Tuning a minibinder against a PadR transcription regulator

The target was a bacterial protein containing a PadR transcription regulator N-terminal domain: MPQYSLGEFEELVLLMVAAQHDEAYGVSILEGLEAELGKGLNISAIHVALKRMEDKGFVKSRFGGITEDRGGRRKKYYIVTALGKKILDAQYEVRNSIYKRIPKISFG

The starting design was a helical minibinder of 89 residues: GLSEKEKEFIEYLKNDVKPMAKLASDYENPDDEGENAVYDLYEYHGSPEIIDVLIDEAEETAKEKKGDPKVVRFARRMIEVLKEIKAKQ

Modelled complex:
Amino acid sequence: MPQYSLGEFEELVLLMVAAQHDEAYGVSILEGLEAELGKGLNISAIHVALKRMEDKGFVKSRFGGITEDRGGRRKKYYIVTALGKKILDAQYEVRNSIYKRIPKISFG
Amino acid sequence: GLSEKEKEFIEYLKNDVKPMAKLASDYENPDDEGENAVYDLYEYHGSPEIIDVLIDEAEETAKEKKGDPKVVRFARRMIEVLKEIKAKQ
């Protein structure tokens, strides 16, 4: 069964979690995606996507140690699982293979 | 009084608190999730003017969802942490 069914937003979130390996948390993911997309996002949308992907086994979460940045409270960190990375690779390959077939012409 | 821009931003924030609180029913530890929600919301959106808005929204959420103990615990933890932040300002 192909796993192409990750929604576009979920895929972007999962990519950012992977790109921020070991350091990904809600706000860092949000800020990273806003920088890439050039537009504002909702923090709740990030958390909804993360929970959905955690339920599917694409990410795992953990509360980190106490930090001064949060007044001595724990951040919730996310990491991509082996299954999550496999889904990212599969979706990238499909999109990349189709994209490479685009003729080098002016579209208008 | 609040400007039109500030009113729009407050509605934006209200659209974040309730969906995050609803997720609390699916988590094992709603107290930890409520604390984390405050820091994500406040770290990204925070100013002294926003703290009272977040408290009010969390209080409304606890009242609306009083039949869901995990959501209530989430919201009350949010309120507790927000009040602590406010007291330090």

In the starting model, the binder's first helix lay against target Asn42, Ile43, Ser44, His47, Val48 and Lys51. Its second helix met target Tyr25, Val27, Leu30, Glu31, Glu34 and Phe63, and paired acidic side chains with the target's Arg70, Arg73, Arg74 and Lys76. Every structure and binding outcome here came from computation, with nothing measured at the bench. Each trial mutated the best binder so far, called the reference, and was compared with it.

1. E35L+E43L replaced two glutamates on the binder's second helix. Glu35 had formed a salt bridge with target Arg73, while Glu43 had paired with target Arg70, hydrogen-bonded to Tyr25 and touched Val27. Computed binding went down sharply, and the binder could not be placed reliably. Losing charge beside the arginines was a plausible cause, though the two mutations could not be judged separately.

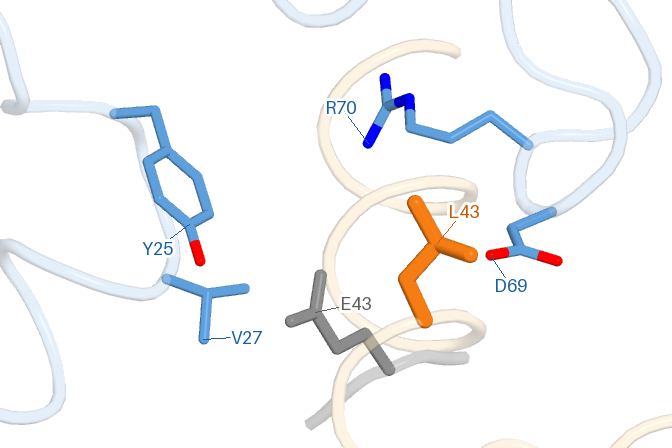
E43L is shown with the old side chain in gray, the new one in orange, and target Tyr25, Val27, Asp69 and Arg70 in blue. Each close-up shows one of several predicted models, with close polar atoms joined by dashes; the text goes by what most predictions agree on, which may be fewer bonds.

2. M20Y put an aromatic ring on the first helix, where binder Met20 had rested against target Ser44 and His47. It came out behind in the prediction. Tyrosine kept both contacts and added a hydrogen bond to His47, but binder Tyr12 lost its bond to the backbone of target Asn42. The rigid ring may have fitted less easily than flexible methionine.

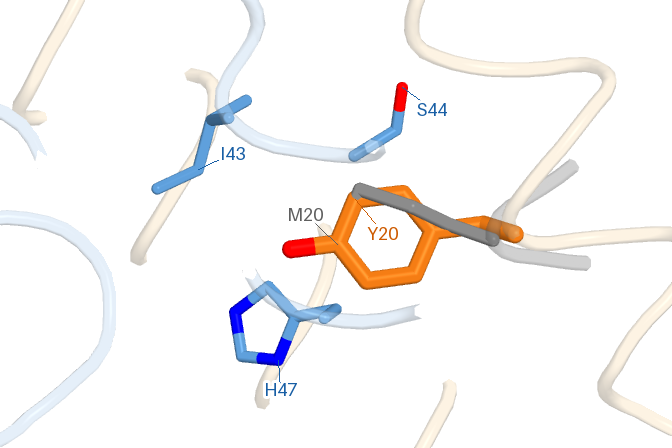
M20Y is shown beside target Ile43, Ser44 and His47.

3. L23A trimmed binder Leu23, which had nestled against target His47, Val48 and Lys51 from the first helix. Computed binding went down. Alanine reached only Lys51, and binder Asp16 lost its hydrogen bond to the backbone of target Ser44. Leucine's nonpolar bulk probably helped cover this face of the target helix.

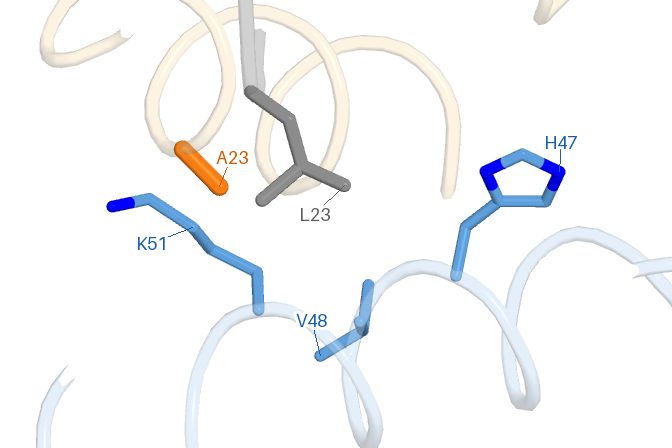
L23A appears with target His47, Val48 and Lys51.

4. L23H offered the same three target residues a polar ring in place of leucine. This variant fell far behind in the prediction. No dependable bound structure emerged, but histidine's flat shape and polarity may both have been a poor match for target Val48.

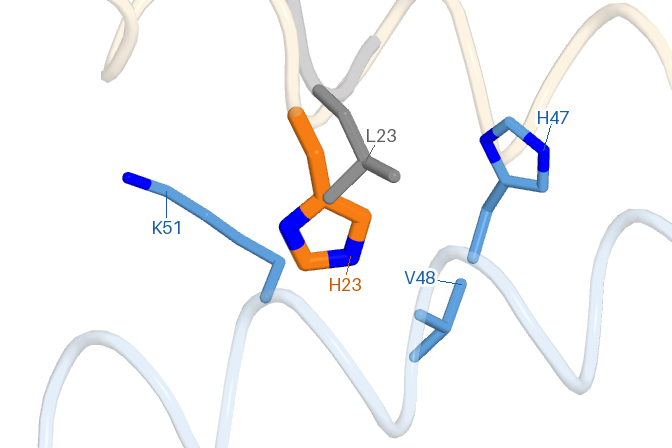
L23H is drawn against target His47, Val48 and Lys51.

5. Y12T+Y27E removed two binder tyrosines. Tyr12, on the first helix, had hydrogen-bonded to the backbone of target Leu41 and Asn42, and Tyr27, in the following loop, had leaned on target Lys51. The pair lowered computed binding. Thr12 only grazed Asn42, and Glu27 found no lasting partner despite the nearby lysine. Binder Asp16 and Pro19 also lost contacts, suggesting a looser first helix, although new ones appeared at target His47 and Gly71.

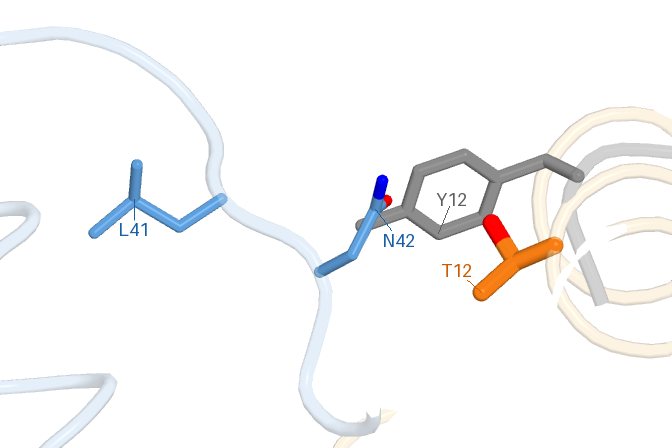
Y12T is shown next to target Leu41 and Asn42.

6. L23R+V81I changed the leucine that touched target His47, Val48 and Lys51, along with a fourth-helix valine that had no stable target contact. Computed binding dropped steeply, leaving the binder's placement uncertain. Arginine beside target Lys51 could have been repelled, in keeping with the other losses at position 23, but V81I was never tested alone.

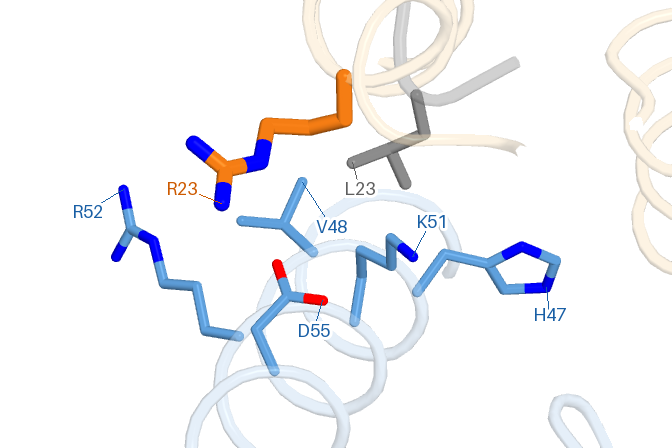
L23R appears among target His47, Val48, Lys51, Arg52 and Asp55.

7. V81Q made that same noncontacting valine polar. The design came out behind in the prediction, with no trustworthy docked arrangement. Contacts offered no explanation, though glutamine might have disturbed the binder's own packing.

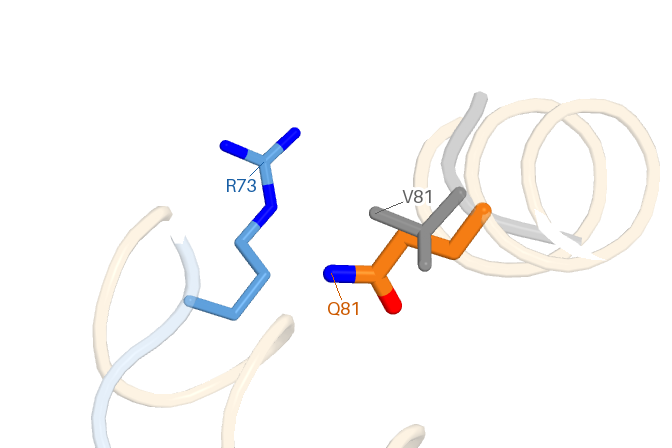
V81Q is shown with target Arg73.

8. D32Y+E43V removed two acids from the second helix. Binder Asp32 had touched target Phe63 and paired with Arg74, while binder Glu43 had engaged target Tyr25, Val27 and Arg70. Computed binding went far down, and the model settled on no reliable complex. As in trial 1, removing acids from a basic surface looked costly, but Glu43's own share remained unknown.

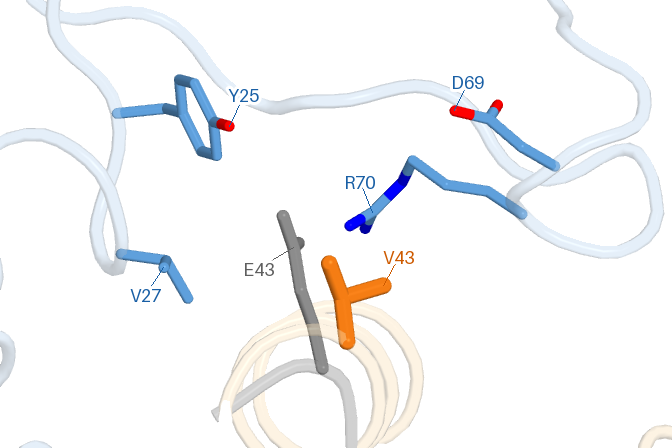
E43V is drawn with target Tyr25, Val27, Asp69 and Arg70.

9. D31E lengthened an acidic residue near the start of the second helix that had no regular contact with the target. It came out ahead in the prediction and became the reference. Glu31 made no lasting contact either, and binder Tyr12 lost its bond to the backbone of target Asn42, so the contacts did not explain the gain.

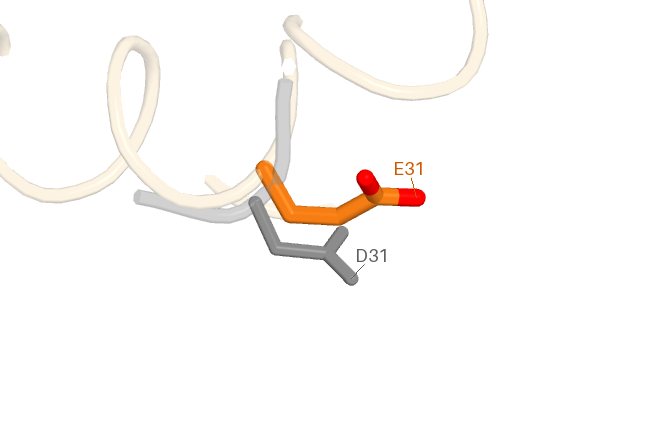
D31E is shown with no target residue close enough to draw.

10. M20Y was tried on the reference carrying Glu31, again replacing the methionine against target Ser44 and His47. Computed binding went down by a wide margin. Tyrosine once more hydrogen-bonded to His47, while binder Asn36 lost contact with target Phe63. On both backgrounds, the added bond apparently failed to pay for accommodating the ring.

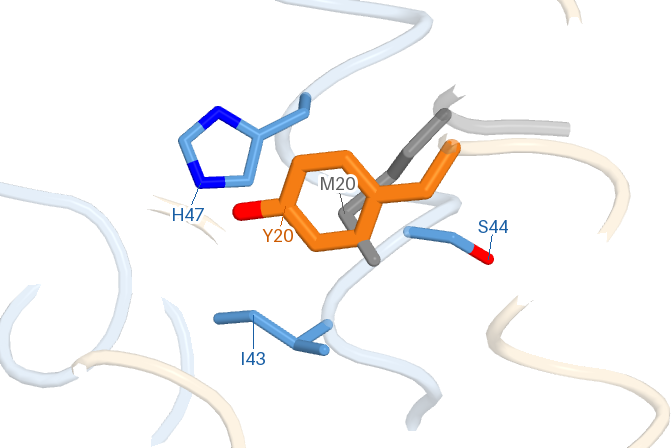
M20Y appears alongside target Ile43, Ser44 and His47.

11. E33Q neutralized a second-helix glutamate that had touched target Phe63 and formed a salt bridge with Lys76. The prediction put it behind the reference. Glutamine only brushed Lys76, binder Asn36 lost its contacts with both target residues, and binder Leu41 slipped off target Ile43. Since the two side chains are nearly the same size, the charge was probably what mattered.

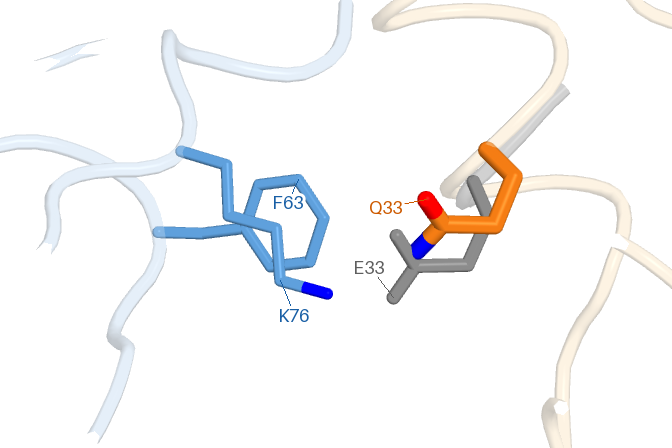
E33Q is shown beside target Phe63 and Lys76.

12. Y27Q replaced the loop tyrosine that lay against target Lys51. Computed binding fell. Gln27 hydrogen-bonded to target Lys76 instead, and binder Leu41 lost contact with target Ile43. Together with trial 5, this suggested that a broad ring along the lysine served better than a smaller polar group.

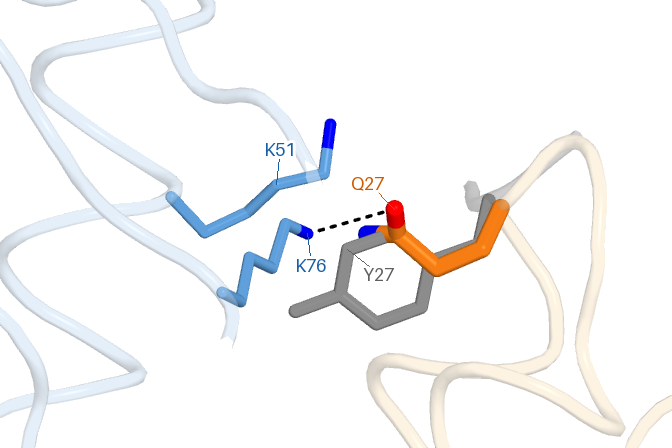
Y27Q is drawn with target Lys51 and Lys76.

13. F9R+D16E altered the first helix, where Phe9 had no persistent target contact and Asp16 had touched target Ile43 and hydrogen-bonded to Ser44. Computed binding was about unchanged, and the reference stayed. Arg9 found no partner, while Glu16 bonded to target Asn42 and Ser44. Gains elsewhere, including a bond from binder Tyr12 to the backbone of target Ile43, may have offset packing lost by binder Pro19, Asn36 and Leu41.

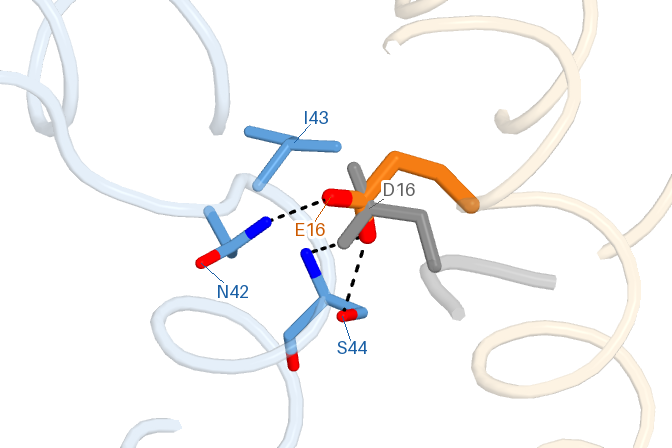
D16E appears with target Asn42, Ile43 and Ser44.

14. D32G+D40E changed two second-helix aspartates. Asp32 had engaged target Phe63 and Arg74, and Asp40 had touched target Val27 and hydrogen-bonded to His47. The pair came out far behind in the prediction. Glycine lost the salt bridge and scarcely reached Phe63, whereas Glu40 kept its partners and added a bond to the backbone of target Gly26. Binder Asn36, Leu41 and Glu43 all lost packing, so either glycine's flexibility or glutamate's length could have unsettled the helix.

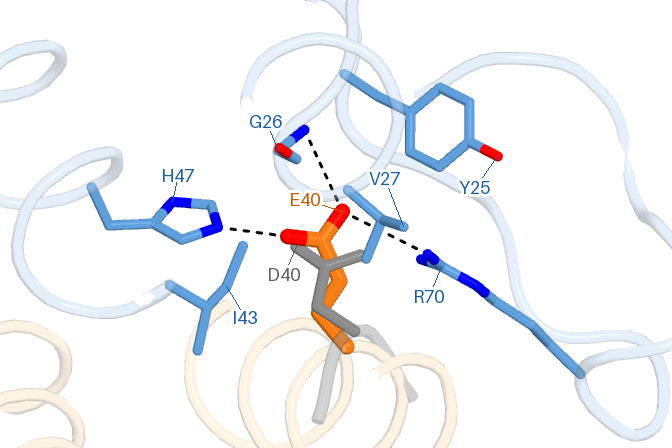
D40E is shown among target Tyr25, Gly26, Val27, Ile43, His47 and Arg70.

15. Y44K replaced a second-helix tyrosine that had spread across target Val27, Leu30, Glu31 and Glu34, hydrogen-bonding to the last. The prediction came out roughly level, and the mutation was not kept. Lysine touched Leu30 and formed a salt bridge with Glu34, perhaps making up in charge what it gave away in coverage.

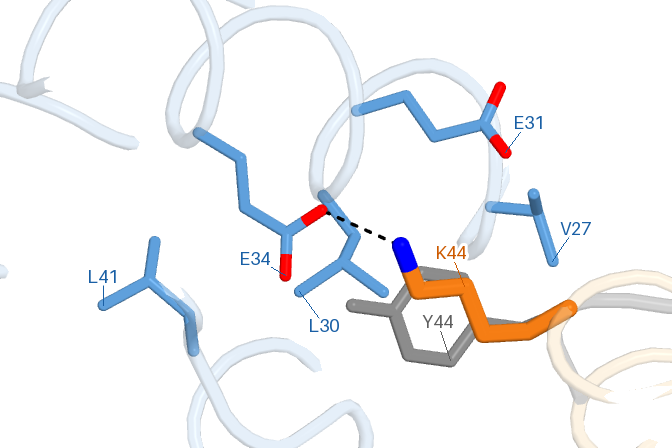
Y44K is drawn against target Val27, Leu30, Glu31, Glu34 and Leu41.

16. A62I+R76K changed residues on the binder's third and fourth helices, neither in steady contact with the target. Computed binding went up, and both mutations joined the reference. The new side chains also stayed off the interface. An effect on the binder's own fold was possible, but the contacts gave no reason and neither mutation could be singled out.

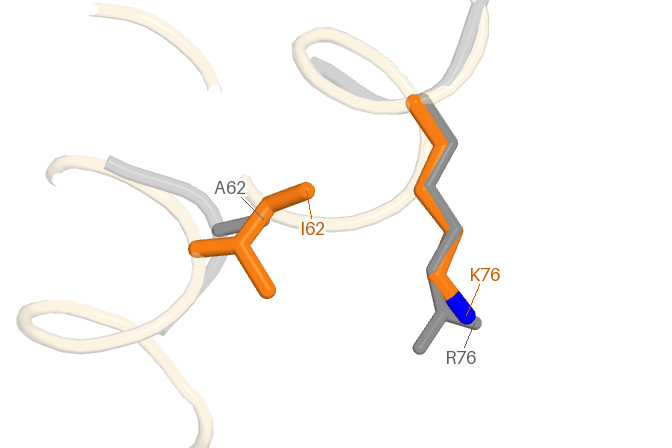
A62I+R76K is shown with no target residue near enough to include.

17. P19V replaced a proline within the first helix that had rested on target Ser44. The variant came out ahead in the prediction and was carried forward. Valine kept that contact, although binder Asp16 lost bonds to the backbone of target Ile43 and Ser44, and binder Asn36 lost one to target Arg70. Proline cannot donate a backbone hydrogen bond, so the benefit may have come from a more regular helix.

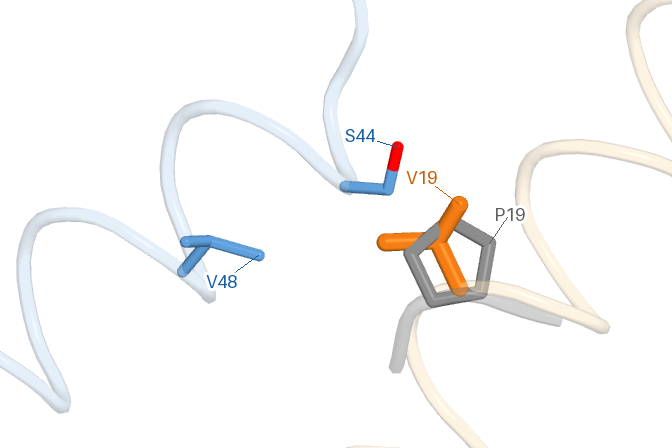
P19V appears beside target Ser44 and Val48.

18. Y39Q exchanged a second-helix tyrosine that had lain against target Arg70 and Arg73. Computed binding held about steady, leaving the reference in place. Glutamine kept only the Arg73 contact, which suggested that the ring's contact with Arg70 was dispensable.

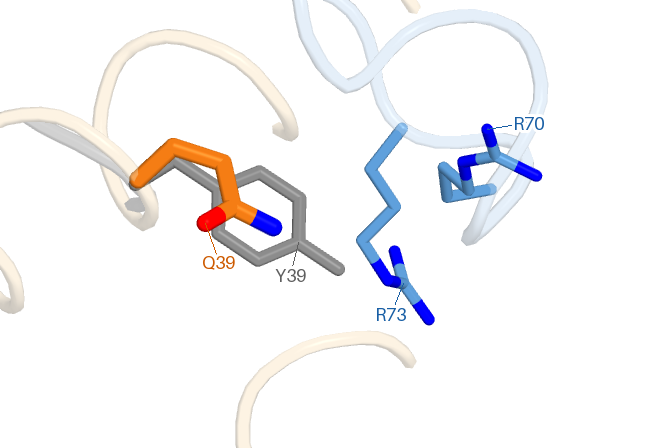
Y39Q is shown with target Arg70 and Arg73.

The best design, from trial 17, carried P19V+D31E+A62I+R76K and came out far ahead of the start in the prediction, with a confidently modelled interface: GLSEKEKEFIEYLKNDVKVMAKLASDYENPEDEGENAVYDLYEYHGSPEIIDVLIDEAEETIKEKKGDPKVVRFAKRMIEVLKEIKAKQ

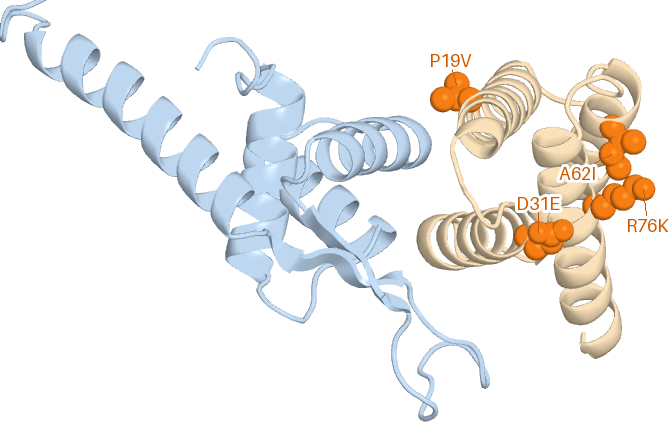
The final complex is shown with the target in pale blue, the binder in pale orange and the mutated side chains as orange spheres.

Against this target, the predictions favored an interface carried by two helices. On the binder's first helix, they preferred nonpolar Leu23 against target His47, Val48 and Lys51, flexible Met20 over tyrosine, and valine over proline at position 19. Binder Tyr12 and an acid at position 16 supplied hydrogen bonds to the target from Leu41 to Ser44, while the binder's aromatic Tyr27 covered target Lys51.

On the second helix, the predictions favored keeping acids near the target's basic residues. The evidence was clearest for binder Glu33 against target Lys76, since binder Asp32, Glu35, Asp40 and Glu43 were changed only in pairs. Position 39 tolerated glutamine, and position 44 tolerated lysine beside target Glu34.

The changes to avoid, by these predictions, were stripping those acids, making position 23 small or polar, and trading a good fit for an extra hydrogen bond. Positions away from the interface were worth exploring, since only one of the retained mutations touched the target.